The target is a peptidylprolyl isomerase from Ecdysozoa, or possibly one domain of it.

Target sequence: MSVEIETMSEGDKSTFPKDGQKVSCHYVLTLQNGKKVDSSRDRGRPFQFTMGKNEVIKGWENGLARMSVGQRAKVTIQPDMGYGSHGVPGCIPPNSVLTFDIELLRVD

Starting nanobody, numbered sequentially along its chain: EVQLVESGGGQVETGGSLRLSCQASGSFFSILNMAWFRQRPGKEREFVATIKWRDGSTTYGSSVKGRFTISRDNAKSTVYLQMNSLKPEDTAVYYCYAATPIGSSWGQGTQVTVSS

The predicted pose of the binder on its target:
Amino acid sequence: MSVEIETMSEGDKSTFPKDGQKVSCHYVLTLQNGKKVDSSRDRGRPFQFTMGKNEVIKGWENGLARMSVGQRAKVTIQPDMGYGSHGVPGCIPPNSVLTFDIELLRVD
Amino acid sequence: EVQLVESGGGQVETGGSLRLSCQASGSFFSILNMAWFRQRPGKEREFVATIKWRDGSTTYGSSVKGRFTISRDNAKSTVYLQMNSLKPEDTAVYYCYAATPIGSSWGQGTQVTVSS
């Protein structure tokens, strides 16, 4: 419910990120009004983080654990799994639903 | 992991000025904003000021607009809060905040006390 995944391209359906593993992905973040907040694709390099280390919002931990390598999906994250009531001042309003286009590239 | 270190807090008289600093360090991927929040005695944490990292545009809470100025040093990943015309109501713990598209970090806070 708080994290909805709509697959755009299927992954391998066998390699899922686990706690402690380094994840490489591309993302595009948009708000419900269509505004693009940021994009790793615009920067031309994948984003990397380690699962289970609170390096990312809760919705990413939940969503990426349910995606397999190669999968690209629309991941919709409710505020309680995102930036909550304080948002990101000047960028993401309070209580925002976040829409991520995430492509899981590799898990190390 | 982004780590935030605040400095510059202290005691100052009404009408005085203080300048807070917050340096971000550690592994960075993309900073959207850096911001200041504060928690006054008996109150919830409230927004003070923010600066968008890419274009430098600023936004202020209504209670500090015109008196506080947020600024940045691009090369050092550092933001400042210049606090002028301080009032006893500004007494609070001031927290640095940094956000990315996928996560956020808070500093430990620095106490500002404004005496009559």

All structures and outcomes here are computed rather than measured, with each effect drawn from a comparison of predicted interfaces.

## Candidate 1: S104T

The predicted binding outlook for S104T, in the binder's CDR3, is negative. Neither the starting design nor this variant can be placed on the target with confidence, so no contact explains the decline. S104 stays.

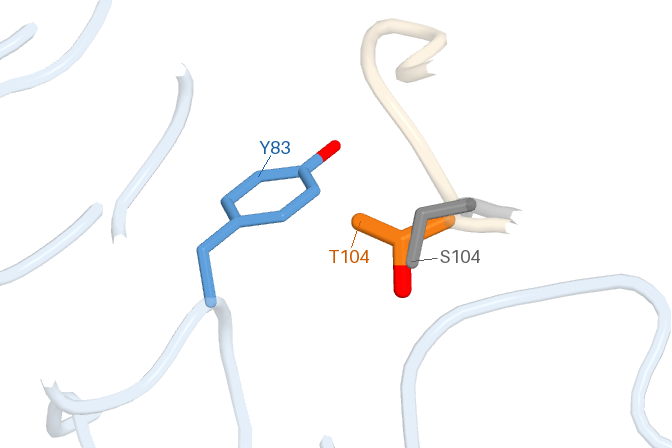
S104T with target Y83, showing the old side chain in gray, the new one in orange and the target in blue. Dashes in these pictures mark polar contacts in a single prediction; the description keeps to bonds found in a majority of the models.

## Candidate 2: I102T

Evaluated next, the CDR3 swap I102T is predicted to bind more strongly than the starting design. A well-defined complex now emerges. T102 sits against target Y27, F47 and W60, and its backbone hydrogen-bonds to target Y83 and the backbone of I57. Threonine keeps isoleucine's branching but is smaller and more polar, which may suit this aromatic pocket. This becomes the best design so far.

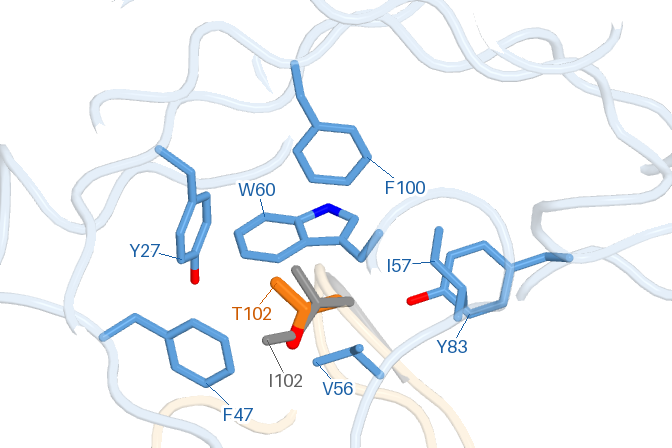
I102T among target Y27, F47, I57, W60 and Y83.

## Candidate 3: G103L

G103L leaves the binder's predicted binding about the same. Both residues make a backbone hydrogen bond to target Y83, and leucine also reaches target E55 and V56. That added CDR3 contact apparently brings no net benefit, and G103 is retained.

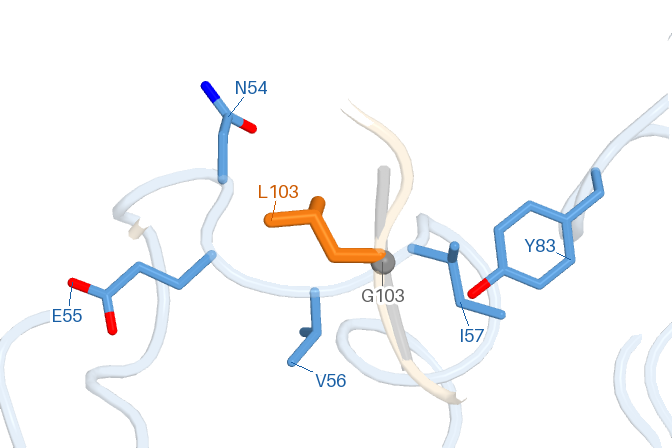
G103L near target E55, V56 and Y83.

## Candidate 4: L32V

The L32V variant appears, in the prediction, to bind far less strongly than the best design so far. In CDR1, L32 rests on a hydrophobic patch formed by target V37, V88 and C91. With valine the binding mode becomes uncertain, perhaps because the shorter side chain cannot span the patch. L32 stays.

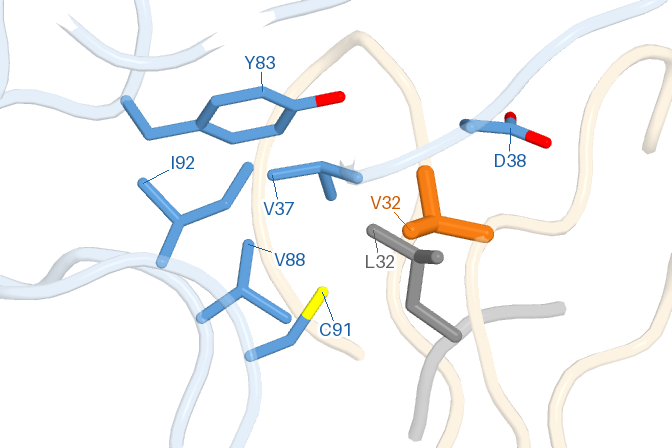
L32V beside target V37, V88 and C91.

## Candidate 5: F29L

The binder bearing F29L is expected to engage the target far less tightly. The ring of F29, in CDR1, lies against target Y27, S40, R43, R45, P46 and F47. The leucine variant has no reliable placement, which suggests that this particular design depends on the broad aromatic contact. The swap is dropped.

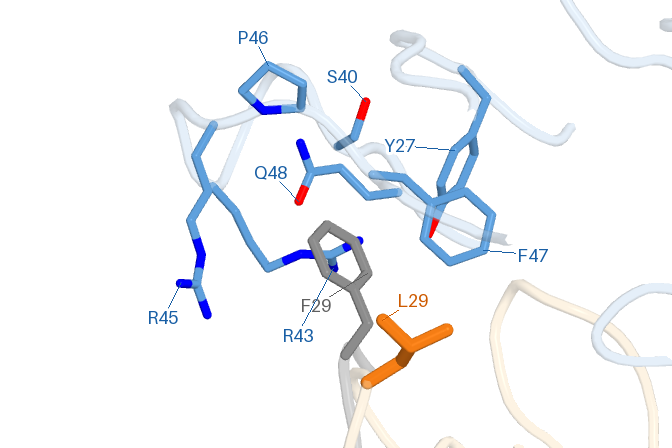
F29L, laid onto the earlier design's pose, near target Y27, S40, R43, R45, P46 and F47.

## Candidate 6: S104G

With S104G, predicted affinity falls sharply. Serine touches target Y83, whereas the glycine variant yields no dependable complex. Removing the side chain may both cost that contact and loosen CDR3. Serine remains.

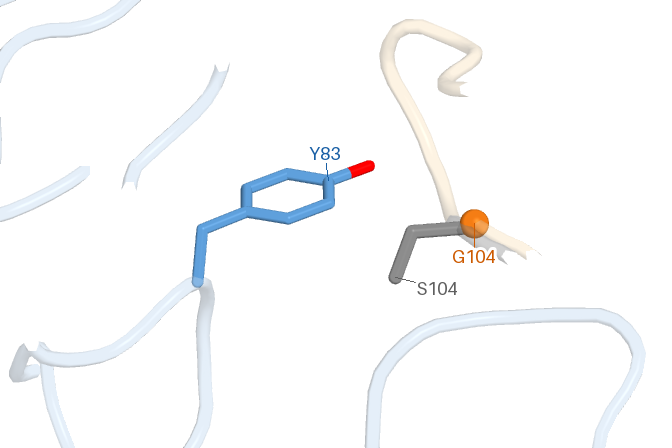
S104G beside target Y83.

## Candidate 7: P101S

For P101S in CDR3, the predicted outlook is positive. Proline contacts target Y27 and D38 and makes a backbone hydrogen bond to Y83. Serine preserves all this and adds hydrogen bonds to Y27 and D38, so the gain plausibly comes from giving these polar groups a partner.

CDR1 also adjusts. Binder F29 leaves target Y27 but gains a backbone hydrogen bond to R43, while binder S30 loses its bond to that arginine and binder L32 reaches target I92. The best design so far now carries I102T and P101S.

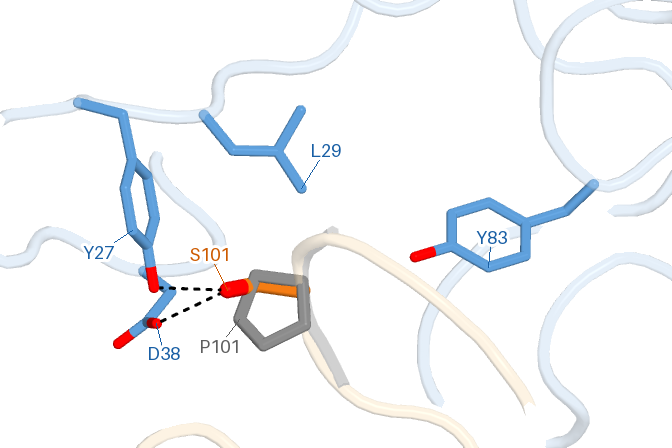
P101S with target Y27, D38 and Y83.

## Candidate 8: T100H

On evaluation, T100H is predicted to bind more weakly than the best design so far. This CDR3 position keeps its backbone hydrogen bond to target Y83, but binder L32 and N33 lose contact with target V88, and L32 also leaves I92. The cost seems indirect, arising from a shift in the neighbouring loop. T100 stays.

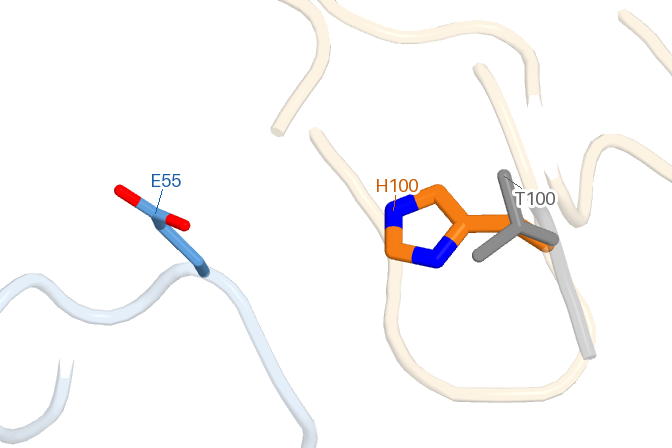
T100H near target E55.

## Candidate 9: S101Q

S101Q makes modelled binding much worse. Serine's hydrogen bonds to target Y27 and D38 give way to a complex too uncertain to interpret. Glutamine can also form hydrogen bonds, but is probably too long for the space. S101 is kept.

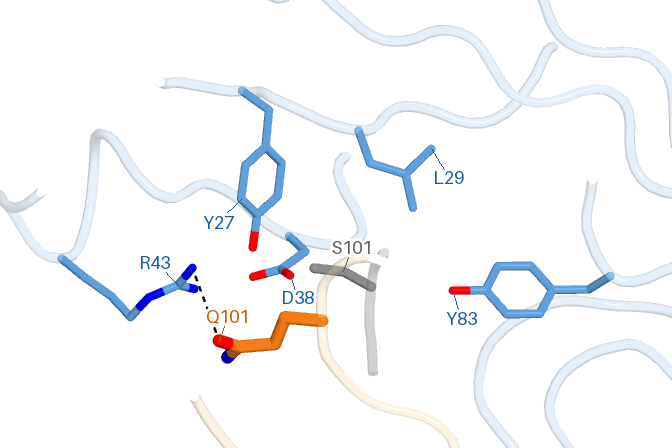
S101Q near target Y27, D38, R43 and Y83.

## Candidate 10: T100Q

The T100Q variant is predicted to bind less strongly than the best design so far. The backbone bond to target Y83 survives, and binder K52 gains a hydrogen bond to the backbone of target G90. However, binder L32 and N33 leave target V88, and the binder's framework residue F37 leaves target H86. As with histidine, a larger residue seems to disturb packing elsewhere, and the swap is discarded.

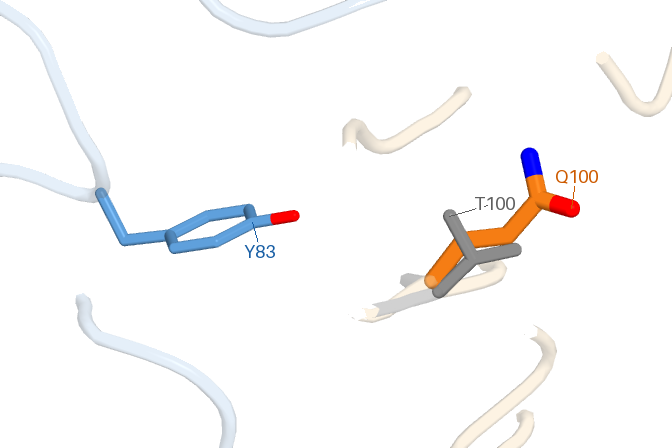
T100Q beside target Y83.

## Candidate 11: S104E

The binder carrying S104E is predicted to engage the target far more tightly. Serine by now only grazes target Y83, while glutamate lies against that ring and hydrogen-bonds to target H86. Binder Y97 and W106 also come into contact with H86. Glutamate's length and hydrogen-bond-accepting tip probably hold the histidine where these aromatic residues can meet it. S104E joins I102T and P101S in the best design so far.

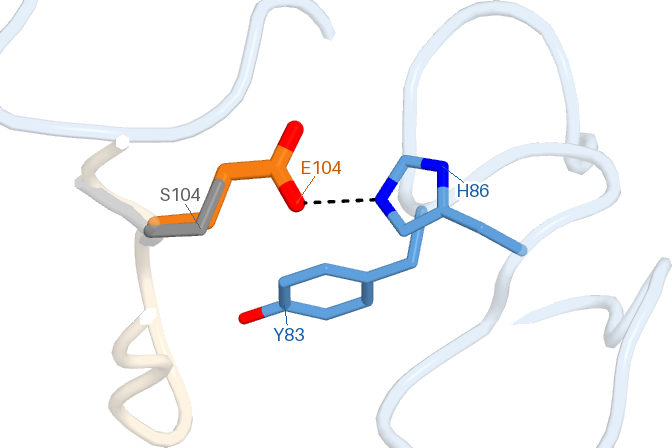
S104E with target Y83 and H86.

## Candidate 12: T100P

With T100P, computed affinity falls. The backbone bond to target Y83 again persists, but binder S101 loses its packing against target Y27. Together with histidine and glutamine, proline suggests that threonine matters for positioning other binder residues. T100 is retained.

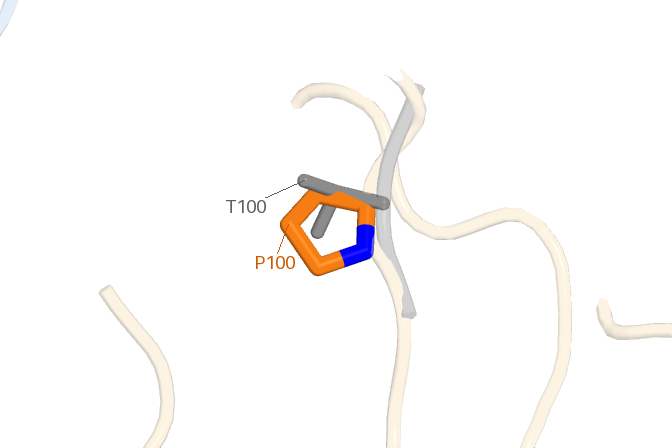
T100P, with no target residue close enough to be drawn.

## Candidate 13: S101R

The predicted outlook for S101R is strongly negative. Serine hydrogen-bonds to target Y27 and D38, and although arginine could in principle pair with the aspartate, the variant finds no convincing position on the target. As with glutamine, excess length is the likely problem. Serine stays.

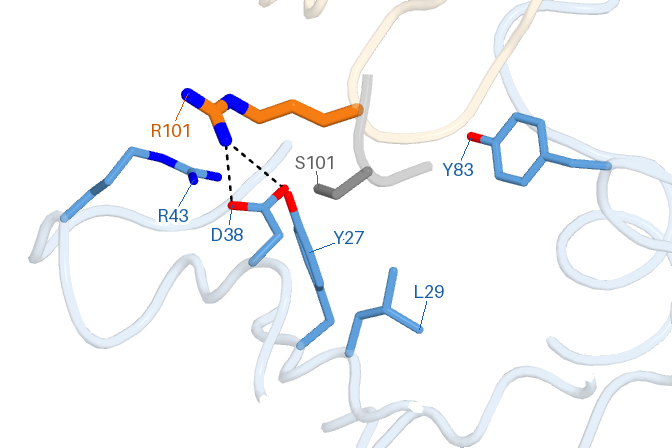
S101R near target Y27, D38, R43 and Y83.

## Candidate 14: L32F

When evaluated, L32F is predicted to bind far more weakly than the best design so far. Phenylalanine keeps leucine's contacts with target V37 and C91 but misses V88, and binder F29 loses its backbone bond to target R43. Binder N33 newly touches target C91 and binder K52 bonds to the backbone of target G90, without making up the loss. The patch appears to need the right shape as well as hydrophobicity, and L32 remains.

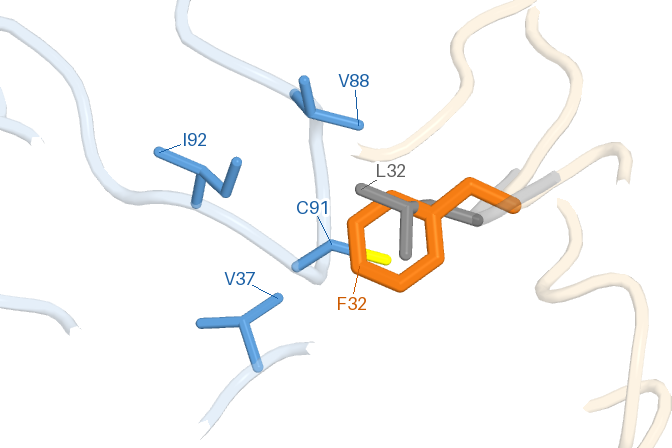
L32F beside target V37, V88 and C91.

## Candidate 15: F29L

Applied to the current binder, F29L makes little difference to predicted binding. Phenylalanine contacts target S40, R43, R45 and F47 and makes a backbone hydrogen bond to R43, whereas leucine only brushes R43. The lost contacts do not explain so mild a result. The same swap was very costly before P101S and S104E, so the improved CDR3 may have reduced reliance on this ring. F29 is kept.

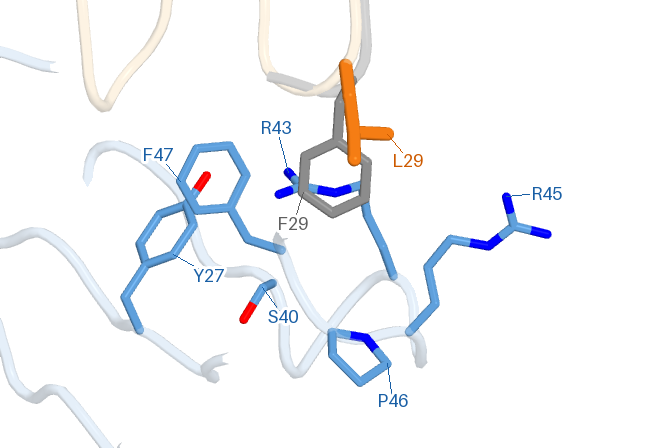
F29L near target S40, R43, R45 and F47.

## Candidate 16: L32V

In the current background, the L32V variant is expected to bind far less strongly than the best design so far. Valine touches only target C91, giving up V37 and V88. As with phenylalanine, binder F29 loses its backbone bond to target R43 and binder K52 gains one to target G90. Both a smaller and a larger side chain thus miss V88, suggesting a close fit for leucine, which stays.

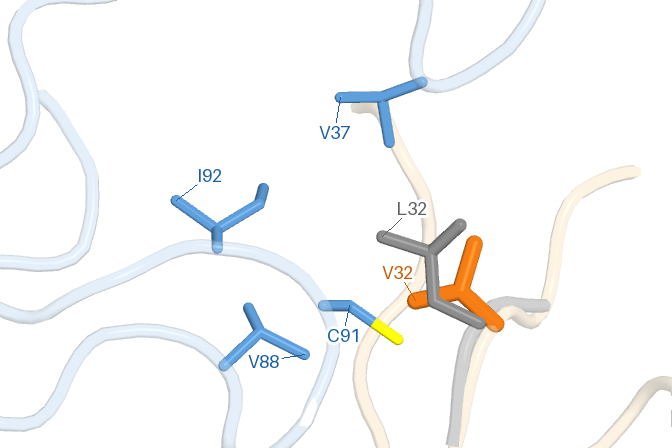
L32V with target V37, V88, C91 and I92.

## Candidate 17: E104R

The binder bearing E104R is predicted to engage the target less tightly. Arginine still lies against target Y83 and adds a hydrogen bond to its backbone, but glutamate's bond to target H86 disappears, along with the contacts that binder Y97 and W106 make there. Length without an acceptor for the histidine seems insufficient. E104 is retained.

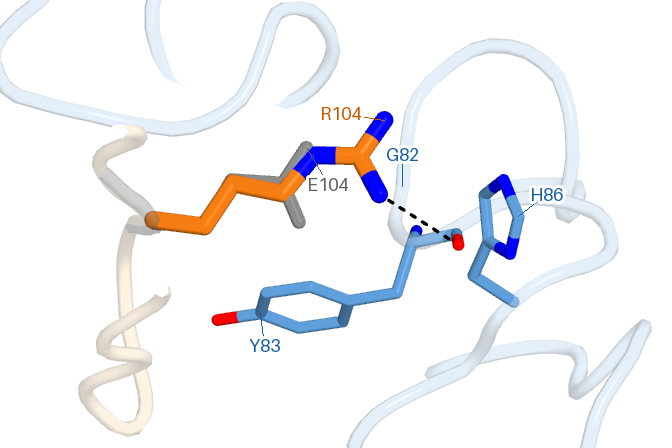
E104R near target G82, Y83 and H86.

## Candidate 18: E104I

With E104I, predicted affinity drops steeply. Isoleucine keeps the contact with target Y83 but cannot hydrogen-bond to H86. Binder Y97 and W106 both leave that histidine, with Y97 touching target P89 instead. The absence of any side-chain hydrogen bond may be why isoleucine costs more than arginine. Glutamate stays.

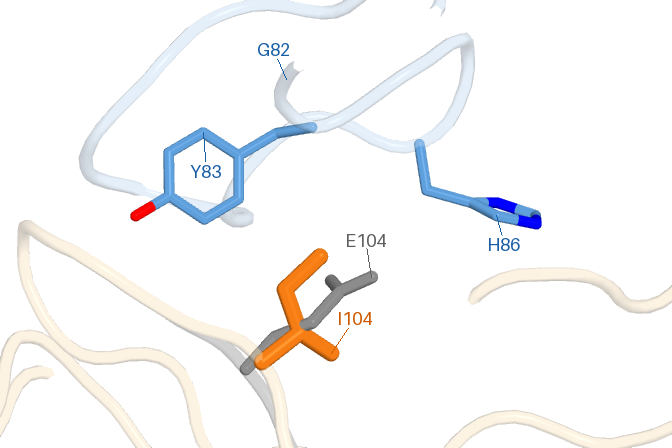
E104I near target G82, Y83 and H86.

## Candidate 19: T102F

For T102F, the predicted outlook is strongly negative. Phenylalanine keeps threonine's contacts with target Y27, F47 and W60 and its backbone bonds to I57 and Y83, and it also reaches V56. Yet binder S101 loses its hydrogen bond to target Y27, and binder W106 leaves target H86. The ring probably overfills the pocket and displaces neighbouring residues, consistent with the earlier preference for threonine over isoleucine. T102 remains.

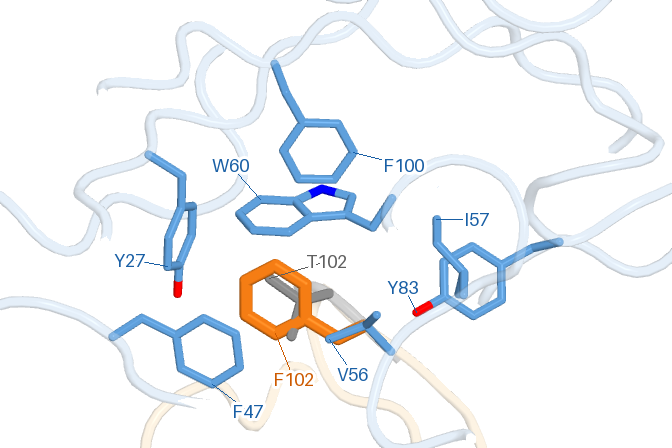
T102F among target Y27, F47, V56, I57, W60 and Y83.

## The final design

The best design overall carries P101S, I102T and S104E, all in CDR3. It is predicted to bind far better than the starting nanobody, and its interface is modelled with confidence.

Final sequence: EVQLVESGGGQVETGGSLRLSCQASGSFFSILNMAWFRQRPGKEREFVATIKWRDGSTTYGSSVKGRFTISRDNAKSTVYLQMNSLKPEDTAVYYCYAATSTGESWGQGTQVTVSS

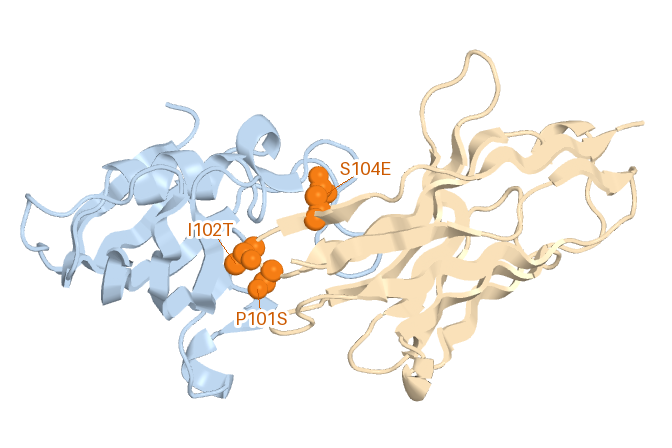
The whole final complex, with the target in pale blue, the binder in pale orange and the side chains that differ from the start as orange spheres.

## What the target asks of a binder

The predictions favor a CDR3 that hydrogen-bonds to target Y83 and I57 through its backbone and presents small polar side chains at the centre of the site. Serine at binder position 101 partners target Y27 and D38, and threonine at 102 fits the pocket of target Y27, F47 and W60. Long or bulky residues are best avoided at both. Threonine is preferred at 100, apparently to keep other contacts in place, while 103 accepts glycine or leucine.

The target loop from H86 to C91 provides the other main surface. Here the predictions favor glutamate at binder position 104, bonded to target H86 alongside binder Y97 and W106, over every alternative tried. They also favor leucine at 32, spanning target V37, V88 and C91, where valine and phenylalanine are both very costly. The ring at binder position 29 appears to matter less once CDR3 is well anchored. Throughout, the swaps to avoid are those that pull the binder away from target V88 or H86 or weaken its hold on target Y27, even when they add a contact elsewhere.